Designing a minibinder for a DUF952 protein

How does a small helical protein hold on to a surface where oily side chains sit among charged and polar ones? Burying hydrocarbon is generally favorable, but a polar group taken out of water needs a new partner. Our target, a DUF952 domain-containing protein from Ignavibacteriota, presents just such a surface. All the structures and outcomes here are computed rather than measured.

The target sequence is: MIYHIIHKSDWVNTFGKEFYEPSSIVKEGFIHCSPAEKILDSCNNFFKHETGLLILCIDESKVRAEIKWEDLYDTGFNFPHIYGKLNKDAVIKTAEIGTDVNGEFVLPEDIFI

Our starting binder, 75 residues long, is: NNQESSEEDKEAFEELYAEFAQVAEEVAKKFKDDPNVQELLELMFEVIRELAEAGDYENAIETIENFFEEVEKNQ

Predicted structure:
């Protein structure tokens, strides 16, 4: 299972479409994803103070585009990158994510089931 | 209009929202046995409401217009 952080508005705008096509495909060549152990860090590092966020829970075996596990930013970890548009039938669950009173993101209950 | 949300945008939104709610209900009935469609419609109502409450009627309208476009393509 790999995880992608998206604004709820961007997800609802995929209504009726087979694929999710974020601008990162054009700008960077891929869709940014995280493993389970890094998704909370990704939220806090890149989406701090943002609201209206959704986590897409993606089954790697159903993704039609190529997935590369790589460390492009010298973090010491390999992160999964989807090199192309994401077929929406690979998304098996979505979960809204919010923050606590201190502004730190809190993972929704049962996201890893 | 190219400004942040305005009273003209609010009025346009309110008229469009009434049509959105009607069409979304019809889609929900047509796809009553598809939980993915039900979930996405519920999220869409939530997003539109949140945008309107924040005064962002331009993006609320755009969300509704994108929905109508997809409904027309799939008729």
């Amino acid at each position: 299972m790999i995880y992608h952080i998206i604004h709820k508005s961007d997800w609802v705008n995929t209504f009726g479409k087979e694929f999710y096509e974020p601008s990162s495909i054009v700008k960077e060549g891929f869709i940014h994803c995280s493993p389970a152990e890094k998704i909370l860090d990704s939220c806090n590092n890149f989406f701090k103070h943002e609201t209206g966020l959704l986590i897409l829970c993606i089954d790697e075996s159903k993704v039609r585009a190529e997935i590369k596990w790589e460390d492009l930013y010298d973090t010491g970890f390999n992160f999964p990158h989807i090199y192309g548009k994401l077929n929406k039938d690979a998304v098996i669950k979505t979960a809204e994510i919010g923050t606590d009173v201190n502004g730190e993101f809190v993972l929704p209950e049962d996201i890893f089931i | 209009n190219n400004q942040e949300s305005s009273e003209e945008d609010k009025e346009a939104f309110e008229e469009l929202y009434a049509e959105f709610a009607q069409v979304a209900e019809e889609v929900a009935k047509k796809f009553k046995d598809d939980p993915n469609v039900q979930e996405l419609l519920e999220l869409m109502f939530e997003v539109i409401r949140e945008l309107a409450e924040a005064g962002d009627y331009e993006n609320a309208i755009e969300t509704i217009e994108n929905f109508f476009e997809e409904v027309e393509k799939n008729q």

The binder's second helix lies against target K8, S9, W11, V12 and F15 and reaches T94 on a strand, while its third helix meets the loop around F15. Each candidate is made from the best design so far, the incumbent, and compared with it. Mutations are always in the binder.

We begin with E39→H/E50→T, on the second helix. E39 hydrogen-bonds to target T94, and E50 forms a salt bridge with target K8. Predicted affinity is far lower. Neither replacement keeps a steady contact, so losing one or both polar links probably matters, even though binder V71 now touches target F15.

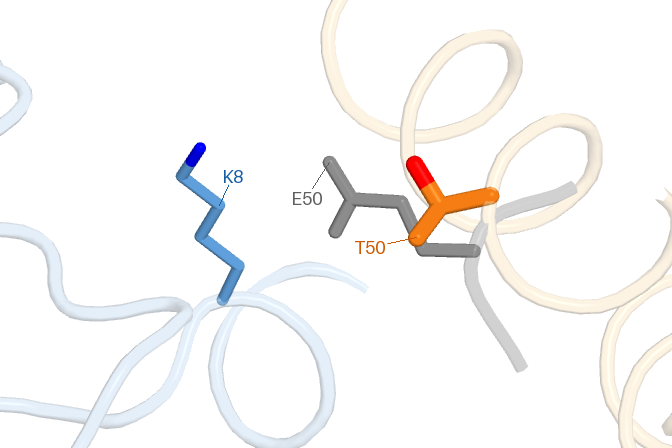
E50→T beside target K8, with the old side chain gray, the new one orange and target residues blue. Each close-up shows one of several predicted models, with close polar atoms joined by dashes; the description keeps to bonds found in a majority of the models.

On the third helix, F67→Y/E70→Q changes two residues that rest on target F15, with E70 also touching target K17. The calculation disfavors the pair. Both replacements keep the same partners, so the contacts leave this result unexplained.

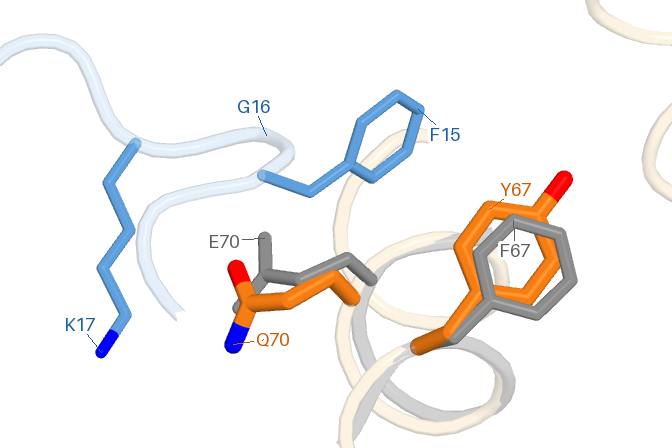
F67→Y/E70→Q with target F15, G16 and K17.

Next is M44→F/V47→Q. M44 lies against target V12 and F15, and V47 against target K8, S9 and V12. By the model, this candidate is much less likely to bind, and it cannot be placed reliably on the target. A rigid ring may crowd position 44, or a polar amide may suit position 47 poorly.

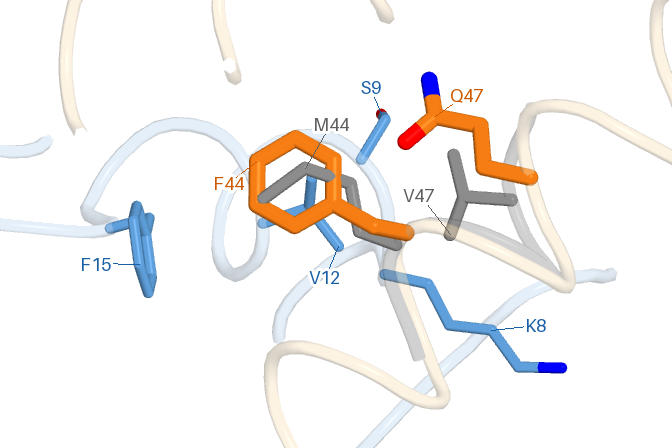
M44→F/V47→Q with target K8, S9, V12 and F15.

E39→R/L41→Q replaces the glutamate bonded to target T94 and a leucine that only grazes target F15. The result is far inferior by the score. Q41 still grazes F15, but R39 finds no lasting partner. Arginine cannot accept a hydrogen bond as a carboxylate does, which may explain the loss, although the mutations are not separated.

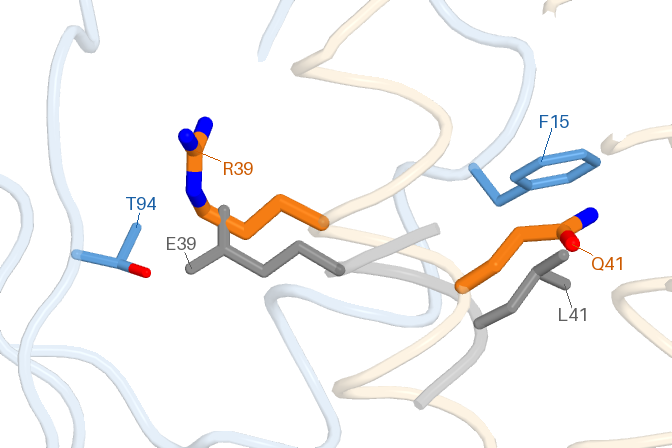
E39→R/L41→Q with target F15 and T94.

In E46→L/E50→W, both glutamates that pair with target K8 become hydrophobic; E46 also sits near the like charge of target E96. This is expected to hurt greatly. No dependable bound arrangement emerges. Plausibly, leaving the lysine with neither acidic partner costs more than any relief of repulsion, though the added bulk could also interfere.

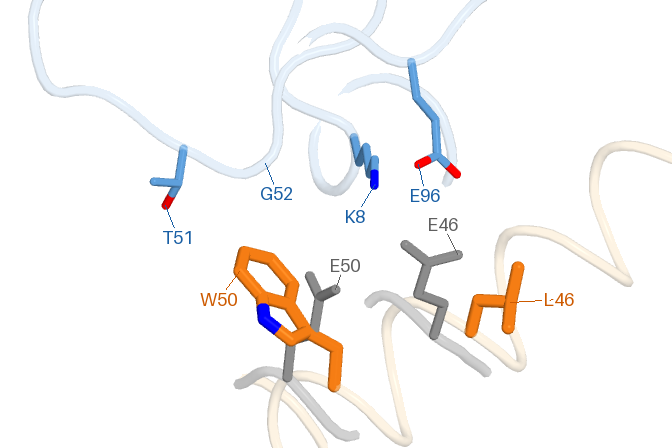
E46→L/E50→W with target K8, T51, G52 and E96.

L40→Y/L43→F makes two leucines aromatic. L40 touches target W11, V12 and F15, while L43 touches target K8 and V12. The calculation strongly disfavors it. Y40 hydrogen-bonds to the V12 backbone but leaves W11, and F43 meets target K8, W11, L54 and E96. Binder M44, E50 and E70 all lose contacts, suggesting that the rings together disturb the wider fit.

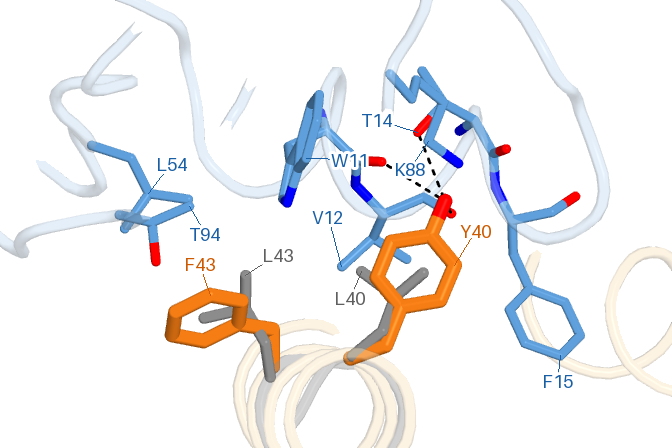
L40→Y/L43→F among target residues including W11, V12, F15 and L54.

Now consider L43→Q/F67→V, which alters the leucine on target K8 and V12 and the ring on target F15. Predicted affinity drops sharply. Q43 trades its packing for a hydrogen bond to target T94, V67 stays on F15, and binder L40 loses target W11. The new bond apparently cannot repay the reduced hydrophobic contact.

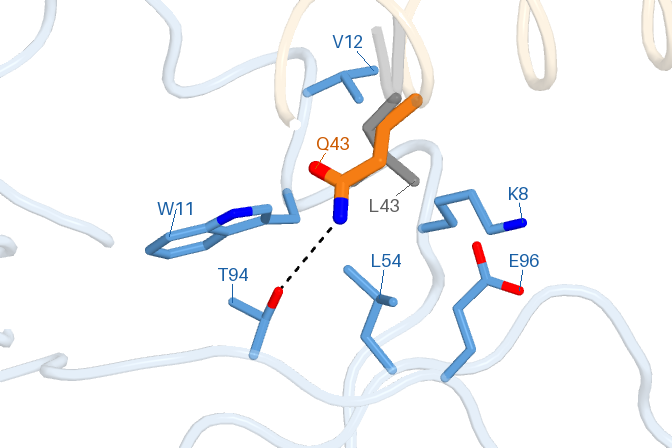
L43→Q with target K8, W11, V12, L54, T94 and E96.

L40→M/E70→G changes the leucine against target W11, V12 and F15 and the glutamate against target F15 and K17. This candidate is more likely to bind, by the model, and becomes the incumbent, so both mutations carry forward. M40 keeps the leucine's partners, while G70 hardly reaches F15. Flexible methionine may fit more comfortably, or removing a charge beside the ring may help; we cannot tell which.

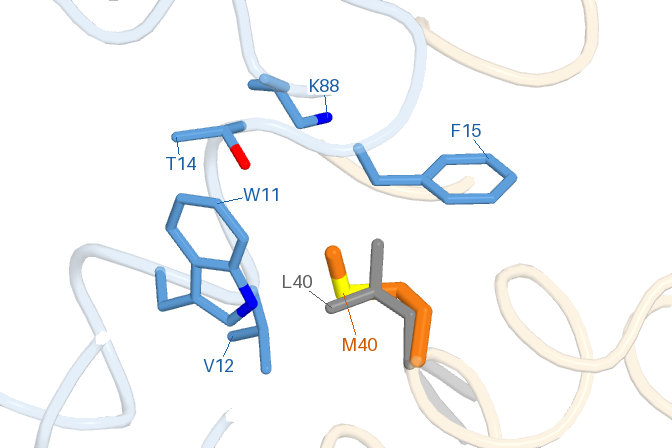
L40→M with target W11, V12, T14, F15 and K88.

M40→P/N74→Q replaces that methionine on target W11, V12 and F15, along with a third-helix asparagine that now hydrogen-bonds to the backbone of target G16. By the score, it is far inferior. P40 touches only F15, and Q74 meets G16 without the bond. Proline's short reach and tendency to distort helices are likely contributors.

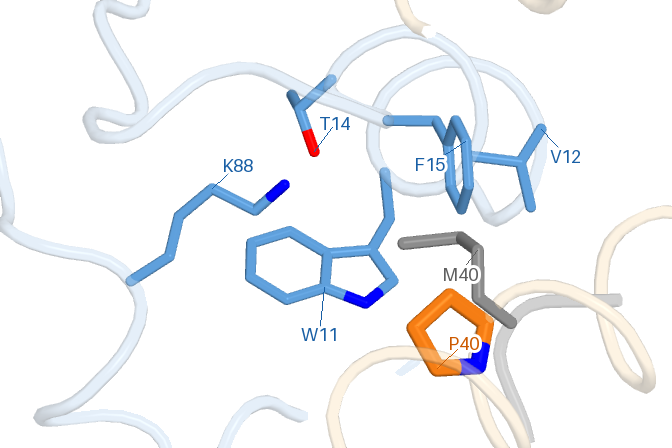
M40→P with target W11, V12, T14, F15 and K88.

Take L43→I/V47→K. In the incumbent, L43 contacts target K8, V12 and L54, and V47 contacts target K8, S9 and V12. Predicted affinity is much lower, and the model settles on no trustworthy placement. The new lysine may be repelled by K8, and isoleucine's branch near the backbone may fit awkwardly.

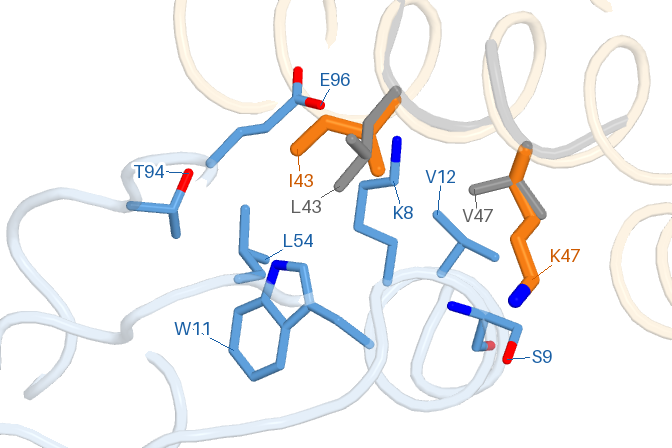
L43→I/V47→K laid onto the earlier design's pose, with target residues including K8, S9, V12 and L54.

M44→L/V47→L keeps both positions hydrophobic, with M44 starting on target V12 and F15 and V47 on target K8, S9 and V12. The exchange is expected to hurt. L44 retains only V12, and L47 only S9. Shape seems to matter here as well as oiliness.

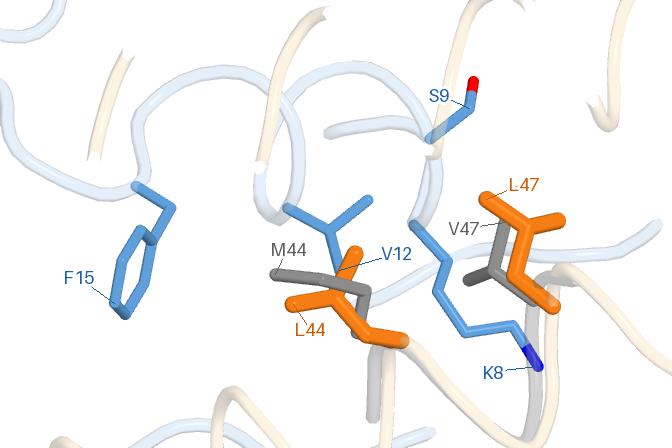
M44→L/V47→L with target K8, S9, V12 and F15.

With M40→I/V47→F, we change the methionine covering target W11, V12 and F15 and the valine covering target K8, S9 and V12. The model finds binding less likely. F47 keeps the valine's partners, but I40 loses W11, and binder L43 shifts from K8 and V12 to target E96. Shorter reach at 40 or crowding from 47 could be responsible.

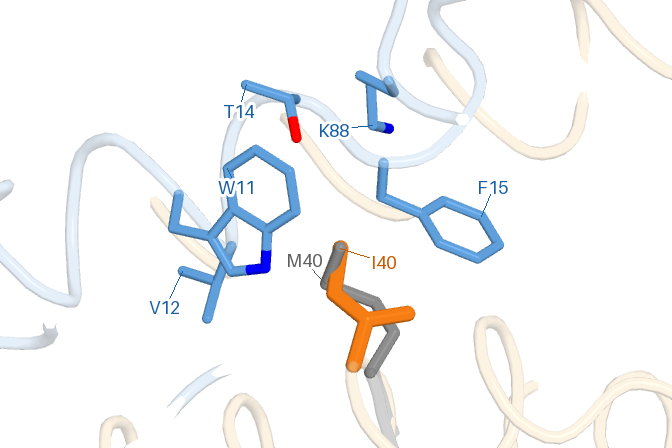
M40→I with target W11, V12, T14, F15 and K88.

Back on the third helix, N66→H/G70→F replaces an asparagine resting on target N13 and the glycine skimming target F15. This candidate is inferior by the score. H66 stays on N13, F70 lies against target F15 and G16, and binder V37 also gains F15. These added contacts do not account for the decline.

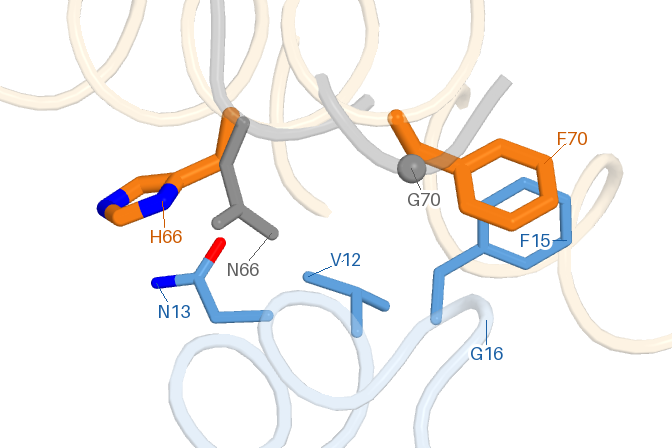
N66→H/G70→F with target V12, N13, F15 and G16.

E50→Q/N74→T alters a salt-bridge partner of target K8 and the asparagine bonded to the target G16 backbone. Predicted affinity is about unchanged, and the incumbent stays. Q50 has no persistent contact, and T74 only brushes G16. Both links therefore look dispensable, unless opposing effects cancel. That points toward position 39 as the larger problem in our first candidate.

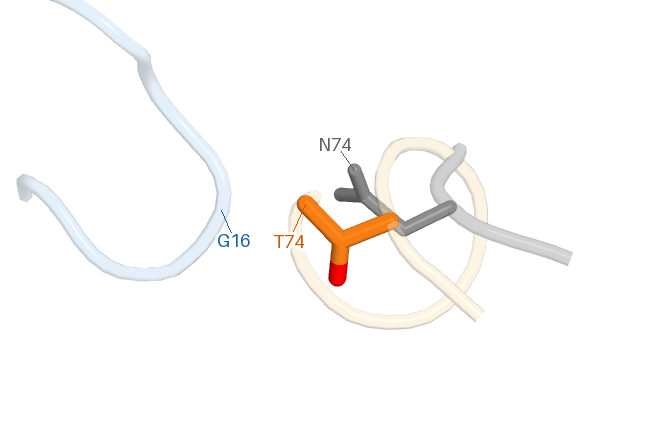
N74→T beside target G16.

F67→Y/N74→L revisits the ring on target F15 and the same bond to target G16. The calculation disfavors this combination. Y67 stays on F15, and L74 gives up the bond to join it there. Both candidates containing Y67 lose ground, so its hydroxyl may be unwelcome, though neither tests it alone.

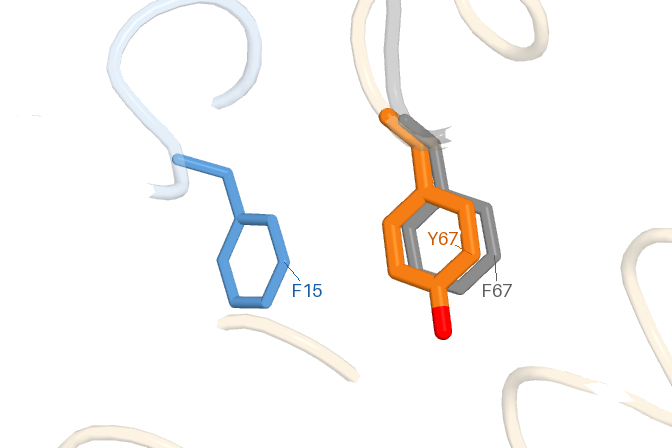
F67→Y beside target F15.

L43→Y/L51→F changes the leucine against target K8, V12 and L54, and another second-helix leucine with no regular target contact. Predicted affinity is higher, and both mutations pass into a new incumbent. Y43 lies against target K8, W11, L54 and E96 and hydrogen-bonds to T94. F51 reaches target S9, while binder E50 loses its salt bridge. Tyrosine combines the packing seen with phenylalanine and the bond seen with glutamine, which may explain the gain, though F51 may contribute too.

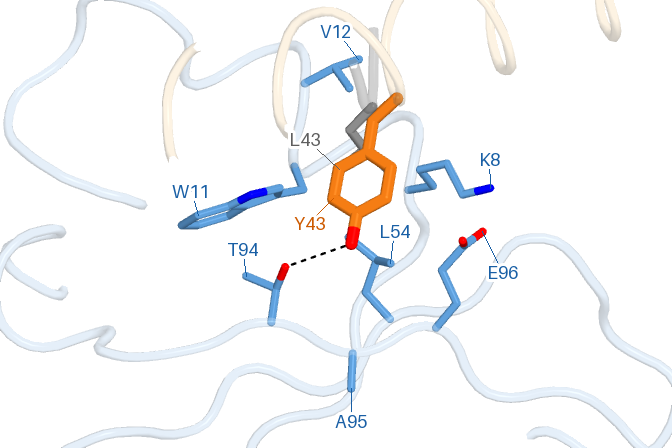
L43→Y among target residues including K8, W11, L54, T94 and E96.

Y43→F/V47→A removes the hydroxyl bonded to target T94 and trims the valine on target K8, S9 and V12. The candidate is strongly disfavored by the calculation. F43 keeps target K8, L54 and E96 but loses W11 and the hydrogen bond, and A47 makes no sustained contact. Losses at either position could explain the fall.

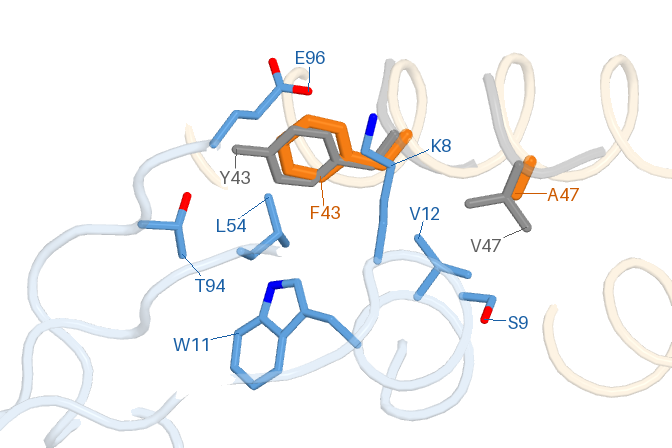
Y43→F/V47→A among target residues including K8, S9, W11, V12 and T94.

The best design overall carries L40→M/L43→Y/L51→F/E70→G. It is far superior to the start by the score, and its interface is predicted with confidence.

Its sequence is: NNQESSEEDKEAFEELYAEFAQVAEEVAKKFKDDPNVQEMLEYMFEVIREFAEAGDYENAIETIENFFEGVEKNQ

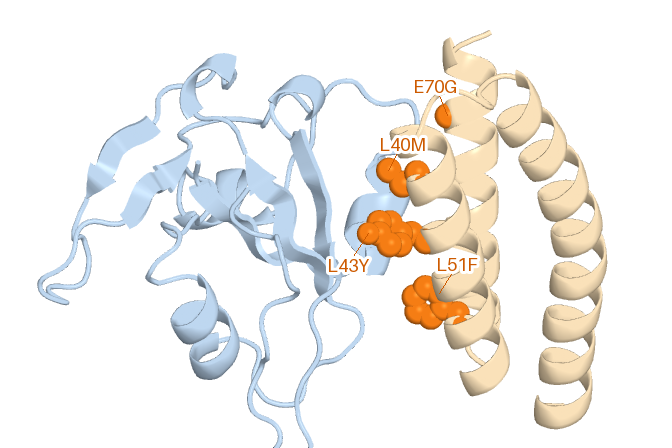
The whole final complex, with the target pale blue, the binder pale orange and side chains that differ from the start as orange spheres.

So what does this target want from a binder? The predictions favor a closely fitted hydrophobic center on the second helix: methionine at 40 against target W11, V12 and F15, methionine at 44 against V12 and F15, and compact valine at 47 against K8, S9 and V12. They favor tyrosine at 43, which both packs and bonds to target T94, together with phenylalanine at 51 over target S9. Around that center, they favor glutamate at 39 for T94 and at 46 for K8.

On the third helix, the preferred design has phenylalanine at 67 on target F15, asparagine at 66 hydrogen-bonded to target N13, and glycine at 70. The polar links from binder positions 50 and 74 appear more negotiable.

Because the mutations come in pairs, these individual preferences remain inferences. With that caution, the predictions argue against proline at 40, tyrosine at 67, a larger, smaller or polar residue at 47, losing the carboxylate at 39, and stripping target K8 of both acidic partners.